A glutamate on one of the target's helices is the most distinctive residue of this site, since the starting nanobody reaches it with CDR1, CDR2 and CDR3 alike. The target is an ABM domain-containing protein.

Target sequence: MYARITHVKMTDVKAAVERINENKHLMTEMTGWISSRIVQVSDDEAMGIGFFQTKEDYEASEEQFGKIMGVMKDFMAGPPDVKSGNVLFHHEA

Starting nanobody: QVQLQESGGGLVQPGGSLRLSCAASGTFFRYFAMGWYRQAPGKERELVASIGSGGSARYAESVEGRFTISRDNVKNTLYLQMNSLKPEDTAMYYCRDYFDDSWGQGTQVTVSS

Backbone model:
């Protein structure tokens, strides 16, 4: 399991998430995509976490990630800070 | 809005090489994936290669081992090195920016003896 972690400063985090909710089919088009979470970490900052079956699936998703971010470009107050890596611990209730 | 300008196409013999360039302006170029597509007459536009912001590259099966995609994030330029060219590679080649969902005007590659 592999993850993309995206930190973005936004002019209106809730409106940006609503736009993503209106376009969430774009996420289902990514092969090997498992799930995503978007967290408002302050008034003007969002942190997204996307999970993929493999690193190869993550790498293949970069085109679609560009499209998804493009849907929200009007809300972006700066470039994204993107990290990625292996998921080393997974425990569910 | 992003502007994309392709160059480097031309007429070449089979087995020859060309290097395509795509100059990008007005974009978050280095933060997002870019791609090369091609369209032969009477066919649909098809992916040739794409490259992520970190340089991870993907290729169509028909070009793997012969073509190399690369990017220069200082010059905001995307490249396609095409080696061992075949007549089947004849097409209009297009640069794509996935963030702005935009295309360049295209550059013609013709492989003929």
């Amino acid at each position: 399991m592999y993850a993309r972690i995206t930190h973005v400063k936004m002019t209106d985090v809730k409106a940006a998430v609503e736009r993503i909710n209106e376009n969430k089919h774009l996420m289902t088009e990514m092969t090997g995509w498992i799930s995503s979470r978007i967290v408002q970490v302050s008034d003007d900052e969002a942190m997204g976490i996307g999970f993929f079956q493999t690193k190869e699936d993550y790498e293949a998703s970069e085109e679609q990630f560009g499209k998804i971010m493009g849907v929200m470009k009007d809300f972006m107050a700066g470039p994204p800070d993107v990290k990625s890596g292996n998921v080393l611990f997974h425990h569910e209730a | 809005q992003v502007q994309l300008q392709e160059s480097g196409g031309g007429l070449v013999q089979p087995g020859g090489s060309l290097r395509l360039s795509c100059a990008a302006s007005g974009t978050f170029f280095r933060y997002f994936a870019m791609g090369w597509y091609r369209q032969a007459p009477g066919k649909e536009r098809e992916l040739v290669a794409s490259i992520g912001s970190g340089g991870s590259a993907r290729y169509a099966e028909s070009v793997e081992g012969r073509f190399t995609i690369s990017r220069d994030n200082v010059k905001n330029t995307l490249y396609l090195q095409m080696n061992s060219l075949k007549p089947e590679d004849t097409a209009m080649y297009y640069c794509r920016d996935y963030f702005d969902d935009s295309w360049g005007q295209g550059t013609q590659v013709t492989v003929s003896s």

All structures and outcomes here are predictions, with no measured affinities behind them. Numbering is sequential along each chain and follows no antibody scheme.

That glutamate is target E63, which forms an acidic patch with E59 and E62. Beyond it, the target offers K67 and K73, the hydrophobic F65 and M69, and a loop bearing M76, G78, P79 and P80. Every edit is in the binder.

## Variant 1: F32Y

F32 in CDR1 rests against target F65, M69 and P80, and F32Y gives it a hydroxyl. The variant ranks worse, so the starting design remains the current lead. Tyrosine keeps those contacts and adds target G66, but its hydroxyl probably suits this nonpolar patch poorly.

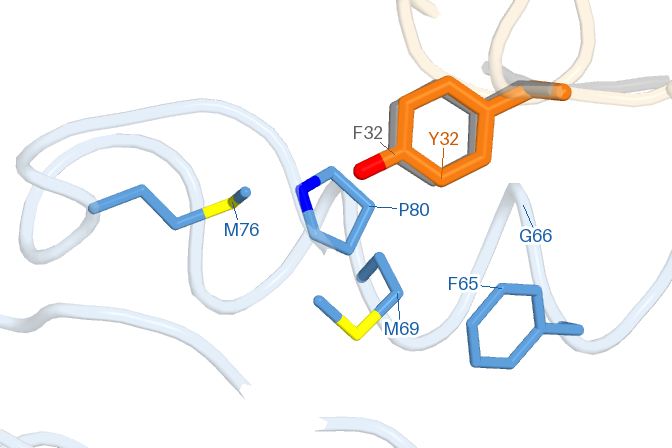
F32Y beside target F65, G66, M69, M76 and P80, with the old side chain gray, the new one orange and target residues blue. In every panel, a dashed line is a polar contact in that particular model; the text follows the consensus of the predictions, so the two can differ.

## Variant 2: S53A and S56V

In CDR2, S53 only grazes target E62, while S56 lies against target E59. Replacing both ranks better, and this becomes the current lead. The A53 backbone hydrogen-bonds to E62, and V56 stays against E59. The loop may sit more snugly, though neither edit is tested alone.

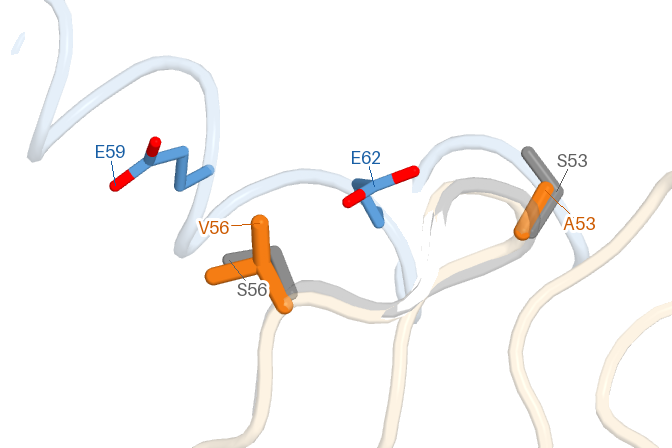
S56V and S53A with target E59 and E62.

## Variant 3: F28M, F32I and D100E

F28 in CDR1 covers target G78 and P79, F32 occupies the hydrophobic patch, and D100 in CDR3 forms a salt bridge with target K73. The combination ranks far worse and is dropped. It yields no reliable binding orientation. Losing both aromatic rings is a plausible cause, but there are no contacts to confirm it.

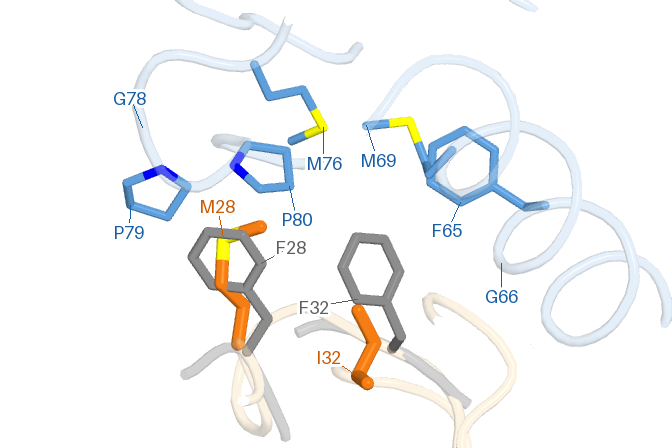
F28M and F32I near target F65, M69, M76, G78, P79 and P80.

## Variant 4: R30E, G54S and D100E

R30 in CDR1 has no consistent partner, G54 in CDR2 brushes target E62, and D100 pairs with target K73. These edits are predicted to be advantageous together, and all enter the current lead. S54 hydrogen-bonds to E62 through backbone and side chain, E100 keeps the salt bridge, and E30 remains unengaged. The new bonds are the likeliest explanation, although the credit cannot be divided.

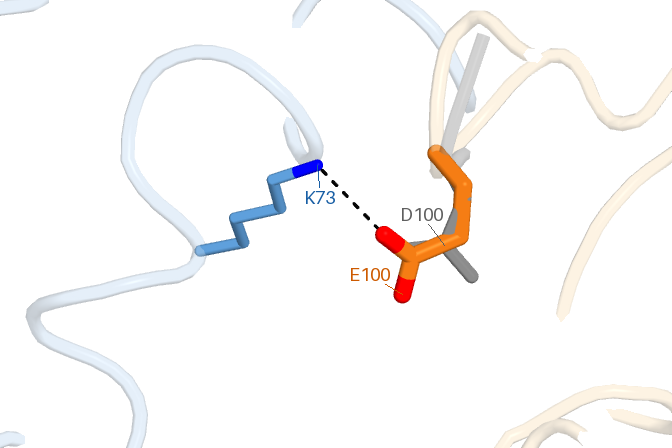
D100E beside target K73.

## Variant 5: S50L

S50 in CDR2 sits against target E63 and hydrogen-bonds to it. With leucine there, the design ranks worse, so serine stays. L50 still touches E63 but cannot supply the bond, presumably leaving the carboxylate with a greasy neighbour in place of a polar partner.

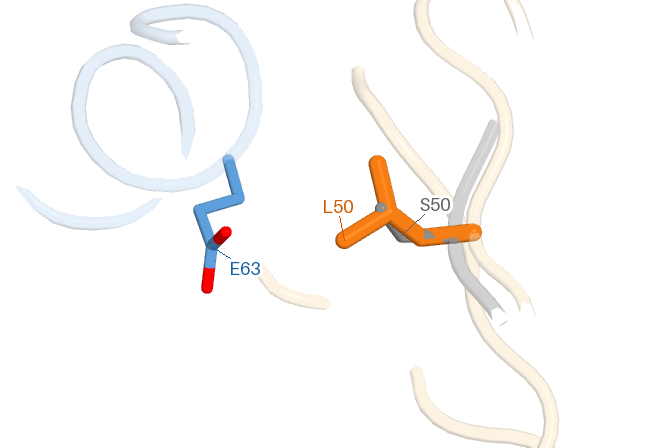
S50L beside target E63.

## Variant 6: Y31F, G52A and Y98F

Y31 in CDR1 lies on target P79 and P80, G52 in CDR2 skims E62, and Y98 in CDR3 meets target E63, G66 and K67. The set is predicted to be damaging and is not kept. Both phenylalanines hold similar contacts, and F98 gains a backbone hydrogen bond with K67. However, A52 now presses on E62, and binder A53 and S54 lose their bonds to it, suggesting that even a methyl displaces the loop.

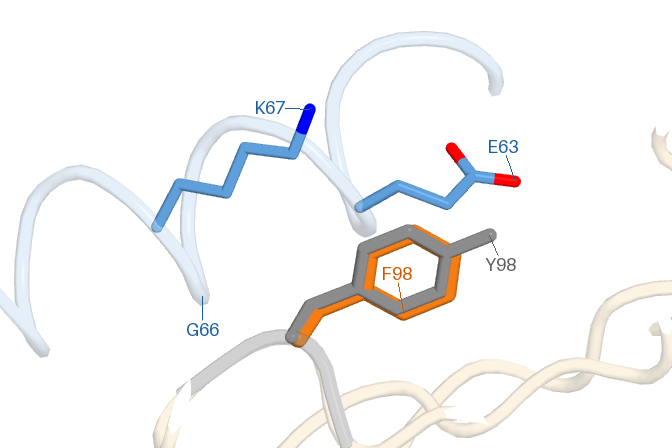
Y98F with target E63, G66 and K67.

## Variant 7: F28W, A33R and S50N

F28 contacts target M76, G78 and P79, A33 in CDR1 tucks against E62 and E63, and S50 bonds to E63. This variant ranks far worse, leaving the current lead unchanged. The binder cannot be placed with confidence. Crowding near E63 is one possibility, but no edit can be singled out.

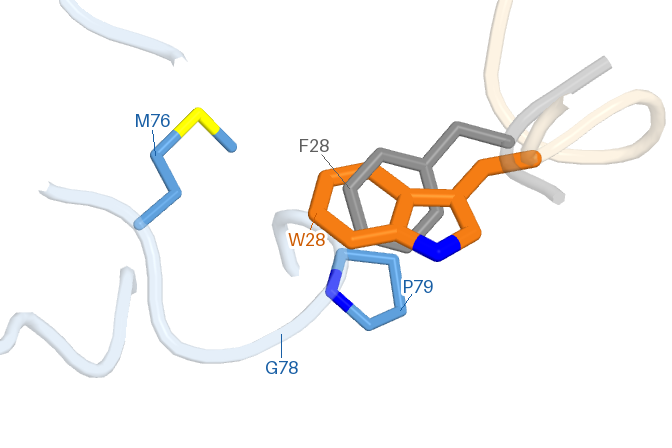
F28W near target M76, G78 and P79.

## Variant 8: S54D and Y98R

S54 hydrogen-bonds to target E62, and Y98 lies across target E63, G66 and K67. The pair is predicted to be severely damaging and is discarded. D54 puts negative charge beside E62. R98 gains a salt bridge with E63 and a hydrogen bond to target Q64, but approaches the positive K67. E63 also bonds to binder Y37 and loses A33 and S50. Repulsion and this rearrangement probably outweigh the gains.

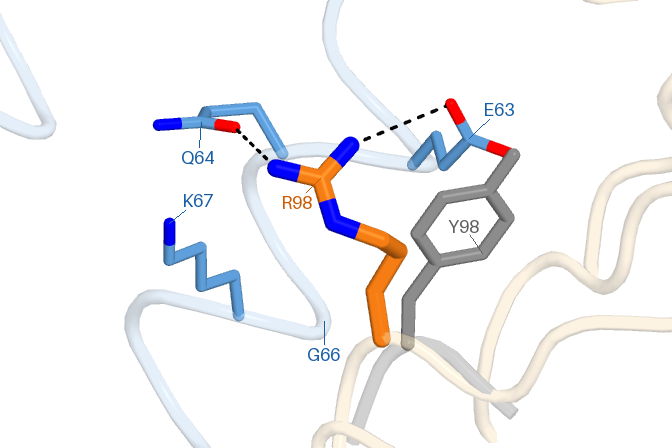
Y98R with target E63, Q64, G66 and K67.

## Variant 9: F99S

F99 in CDR3 spans target M69, G70, K73 and M76. Serine in its place ranks far worse, and phenylalanine is retained. S99 hydrogen-bonds to K73 and binder Y98 gains a backbone bond with K67, but the ring's packing is gone and binder F32 loses target F65. F99 appears to be a hydrophobic anchor that these polar bonds cannot replace.

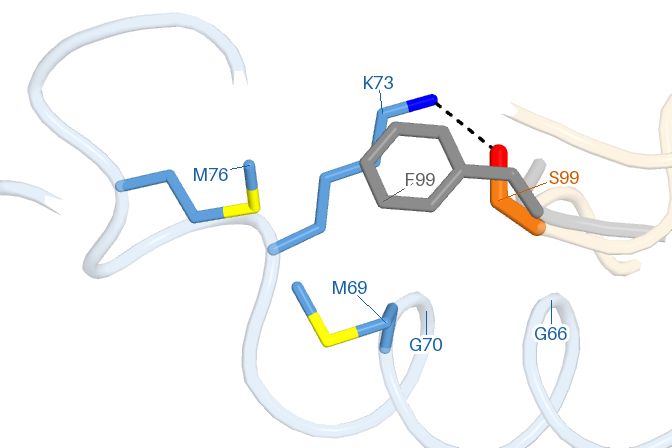
F99S with target G66, M69, G70, K73 and M76.

## Variant 10: F28W

F28W, now alone, enlarges the ring lying over target M76, G78 and P79. It ranks better and joins the current lead. The partners are unchanged, so the gain may come from the broader indole covering them more fully. This also points to A33R, S50N or both as the trouble in variant 7.

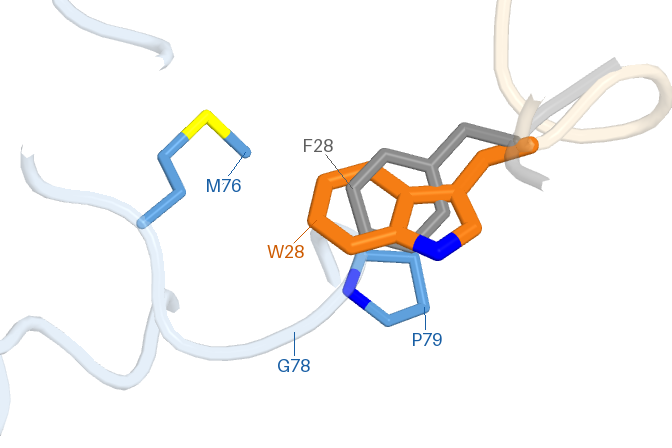
F28W with target M76, G78 and P79.

## Variant 11: W28L, S50Y and F99V

W28 covers the target loop, S50 bonds to target E63, and F99 lies between target M69 and M76. Changing all three is predicted to be highly damaging, and the current lead stands. No dependable complex emerges. Shrinking both aromatics while enlarging the serine plausibly removes packing in one region and crowds another.

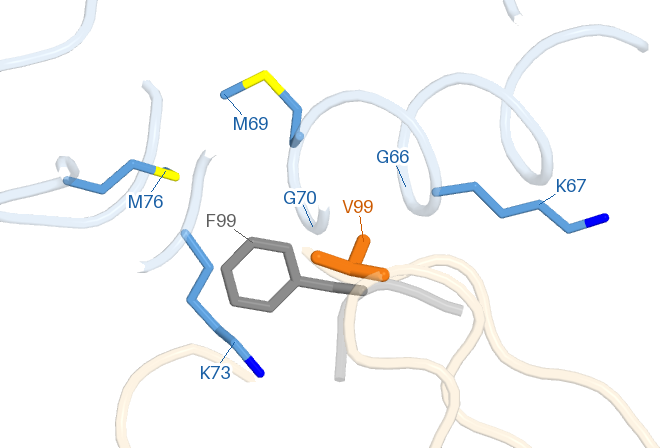
F99V, with the variant laid onto the earlier design's pose, near target M69, G70, K73 and M76.

## Variant 12: S50D, G52M and V56Y

Along CDR2, S50 bonds to target E63, G52 grazes E62, and V56 touches E59. The variant ranks far worse and is set aside. D50 faces E63 with like charge, M52 presses on E62 and E63, and Y56 stays on E59. Binder A33 loses both glutamates and Y31 loses target P80, as though repulsion and bulk shift the binder.

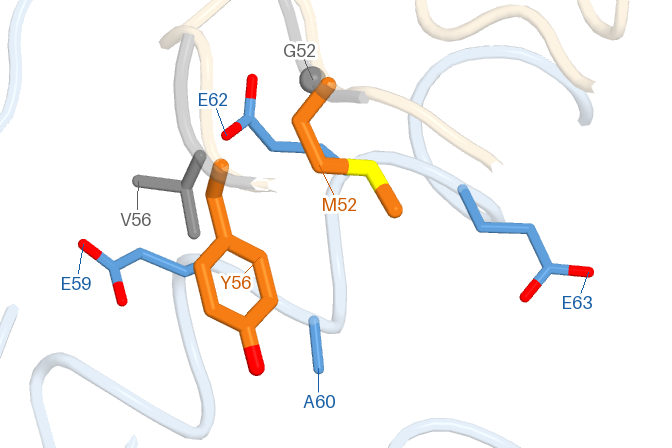
G52M and V56Y with target E59, A60, E62 and E63.

## Variant 13: W28F, A33G and A53S

W28 lies on the target loop, A33 touches target E62 and E63, and the A53 backbone bonds to E62. Together the edits rank far worse, and none is kept. F28 retains the same partners and S53 adds a side-chain bond to E62, but G33 makes no lasting contact. Losing the alanine methyl probably compounds the cost of giving up tryptophan.

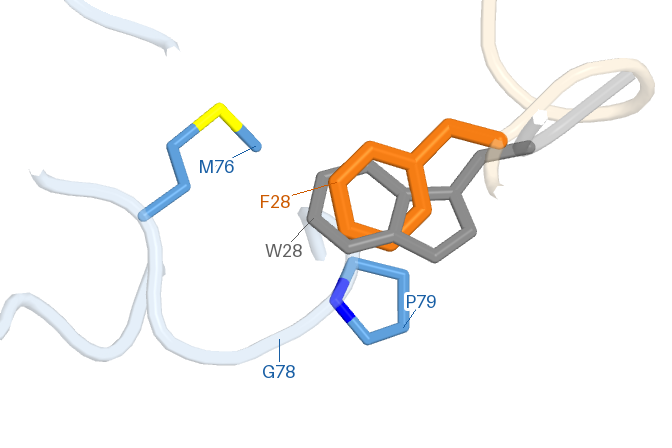
W28F with target M76, G78 and P79.

## Variant 14: R58K

R58 in CDR2 leans on target A60. Lysine is predicted to be tolerated, ranking about the same, and the current lead keeps arginine. K58 hydrogen-bonds to the A60 backbone and forms a salt bridge with target E63. The contacts do not explain why this brings no gain.

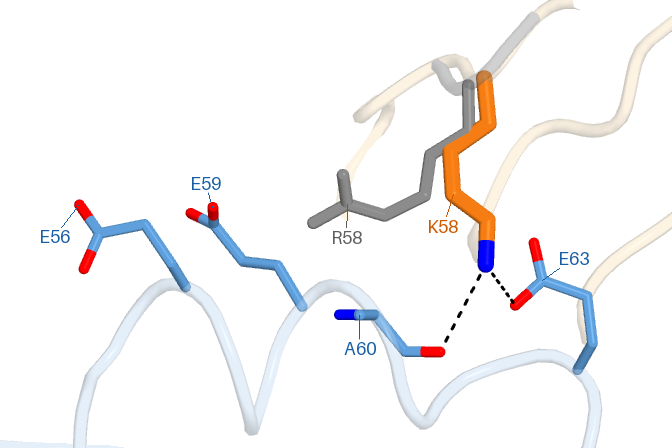
R58K with target E56, E59, A60 and E63.

## Variant 15: W28N, F32V and S50R

W28 covers the target loop, F32 meets target F65, M69 and P80, and S50 bonds to E63. The result ranks far worse and is not carried forward. Its placement on the target is uncertain. As in variant 3, both rings are removed, and arginine may also be too long for position 50.

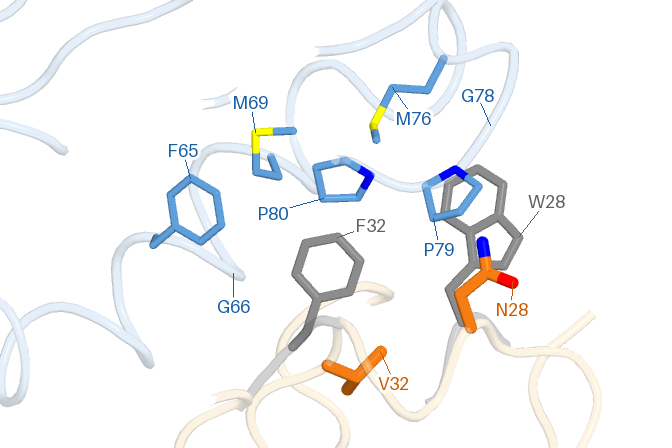
F32V and W28N, with the variant laid onto the earlier design's pose, near target F65, M69, M76, G78, P79 and P80.

## Variant 16: W28F and S54D

W28 contacts target M76, G78 and P79, while S54 bonds to E62. This pair ranks worse, so the current lead holds. F28 keeps its partners, but D54 sets like charge beside E62, and binder A53 loses its bond there. Both edits probably cost something. Variant 8 differs from this one only by Y98R, so its steeper fall implicates that arginine.

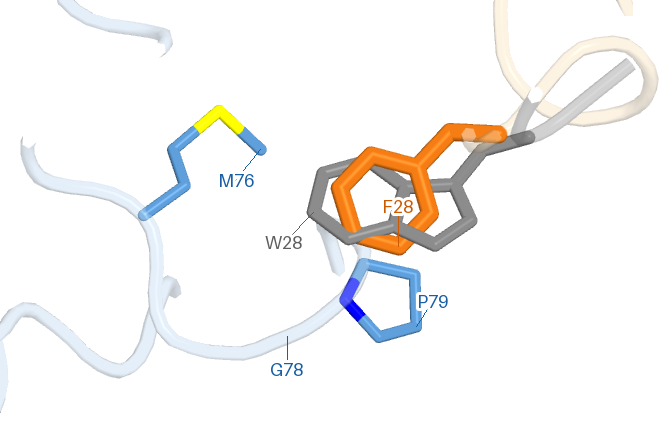
W28F beside target M76, G78 and P79.

## Variant 17: F32Q and G52M

F32 sits among target F65, M69 and P80, and G52 just reaches E62. These edits are predicted to be severely damaging and are dropped. No trustworthy arrangement is found, so I can only infer that an amide suits the hydrophobic patch poorly, that methionine crowds CDR2, or both.

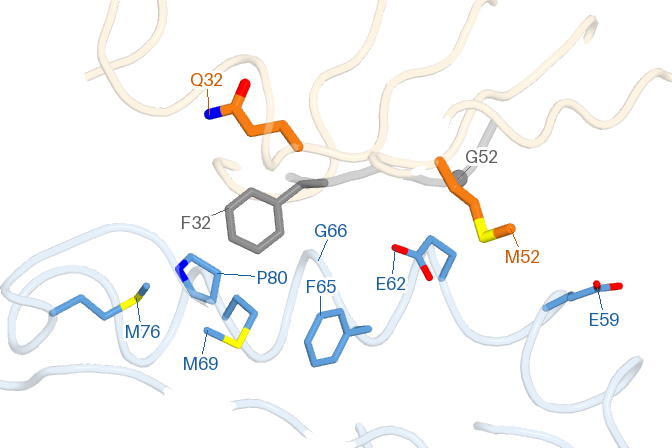
F32Q and G52M near target E59, E62, F65, M69 and P80.

## Variant 18: S50R, A53Y and F99D

S50 and A53 bond to target E63 and E62 respectively, and F99 covers target M69, G70, K73 and M76. The variant ranks far worse and is discarded. R50 forms a salt bridge with E63, as does D99 with K73. Y53 hydrogen-bonds to target R4 and Y58 and lies against E62, F65 and V82. Given variant 9, losing the F99 ring could outweigh all these additions.

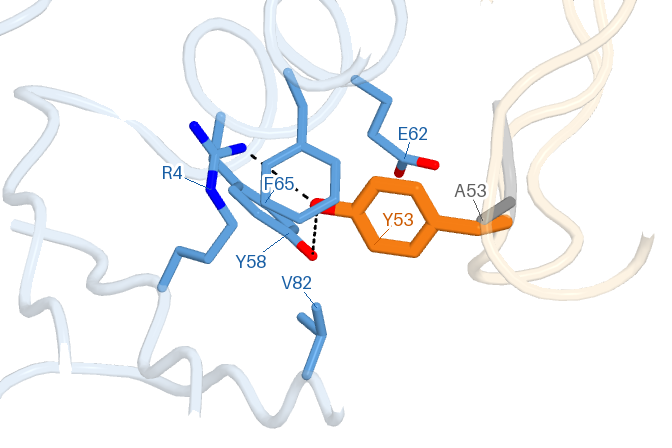
A53Y with target R4, Y58, E62, F65 and V82.

## Variant 19: G52H and E100Y

G52 lightly touches target E62, and E100 pairs with target K73. The edits are predicted to be highly damaging, and neither is adopted. H52 contacts target E59 and E62 and bonds to the E59 backbone, while binder A53 and S54 lose their bonds to E62. Y100 touches K73 without a salt bridge. Either loss could contribute.

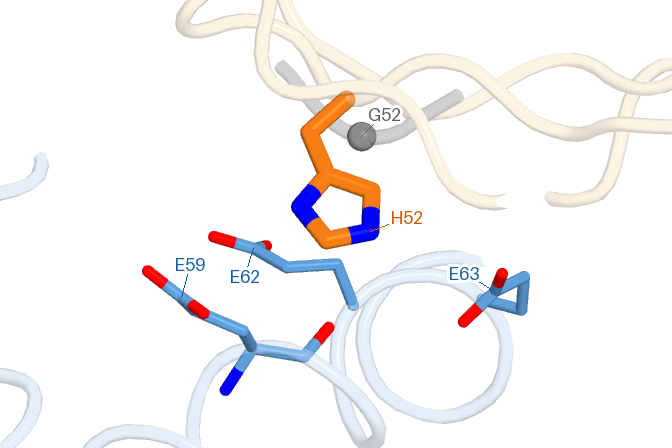
G52H with target E59, E62 and E63.

## The final design

The best design is variant 10, which carries F28W, R30E, S53A, G54S, S56V and D100E. It ranks far better than the start, and its interface is predicted with confidence.

Final sequence: QVQLQESGGGLVQPGGSLRLSCAASGTWFEYFAMGWYRQAPGKERELVASIGASGVARYAESVEGRFTISRDNVKNTLYLQMNSLKPEDTAMYYCRDYFEDSWGQGTQVTVSS

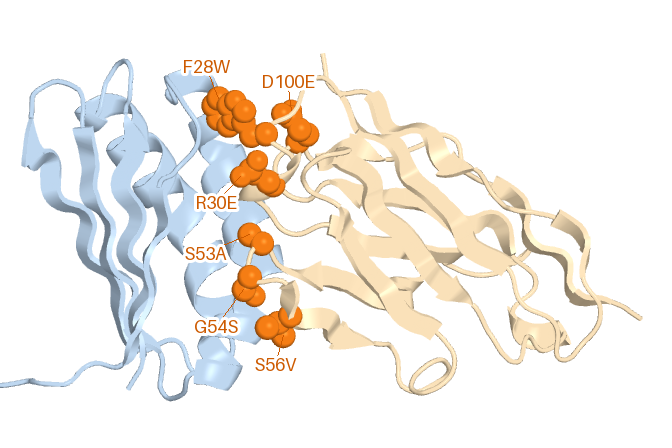
The final complex, with the target pale blue, the binder pale orange and side chains that differ from the start as orange spheres.

## What this target wants

The predictions favor aromatic side chains over the target's nonpolar surface. Binder F99 spans target M69 to M76, F32 meets F65, M69 and P80, and W28 and Y31 cover the proline-bearing loop. Single edits support tryptophan over phenylalanine at 28, phenylalanine over tyrosine at 32, and, strongly, phenylalanine over serine at 99.

Against the acidic patch, they favor small, uncharged binder residues: A33 for close packing, S50 to bond with target E63, and G52, which seems to leave room for A53 and S54 to bond with E62. The best design also keeps V56 on target E59, Y98 across E63 and K67, and an acid at 100 opposite K73, while position 58 accepts arginine or lysine. Apart from positions 50 and 58, these preferences rest on combined edits and are less certain.

The predictions argue against stripping the aromatic rings, adding bulk at 50 or 52, placing acids at 50 or 54, and putting arginine at 98. New salt bridges and hydrogen bonds are not expected to improve binding when they come at the expense of this close fit.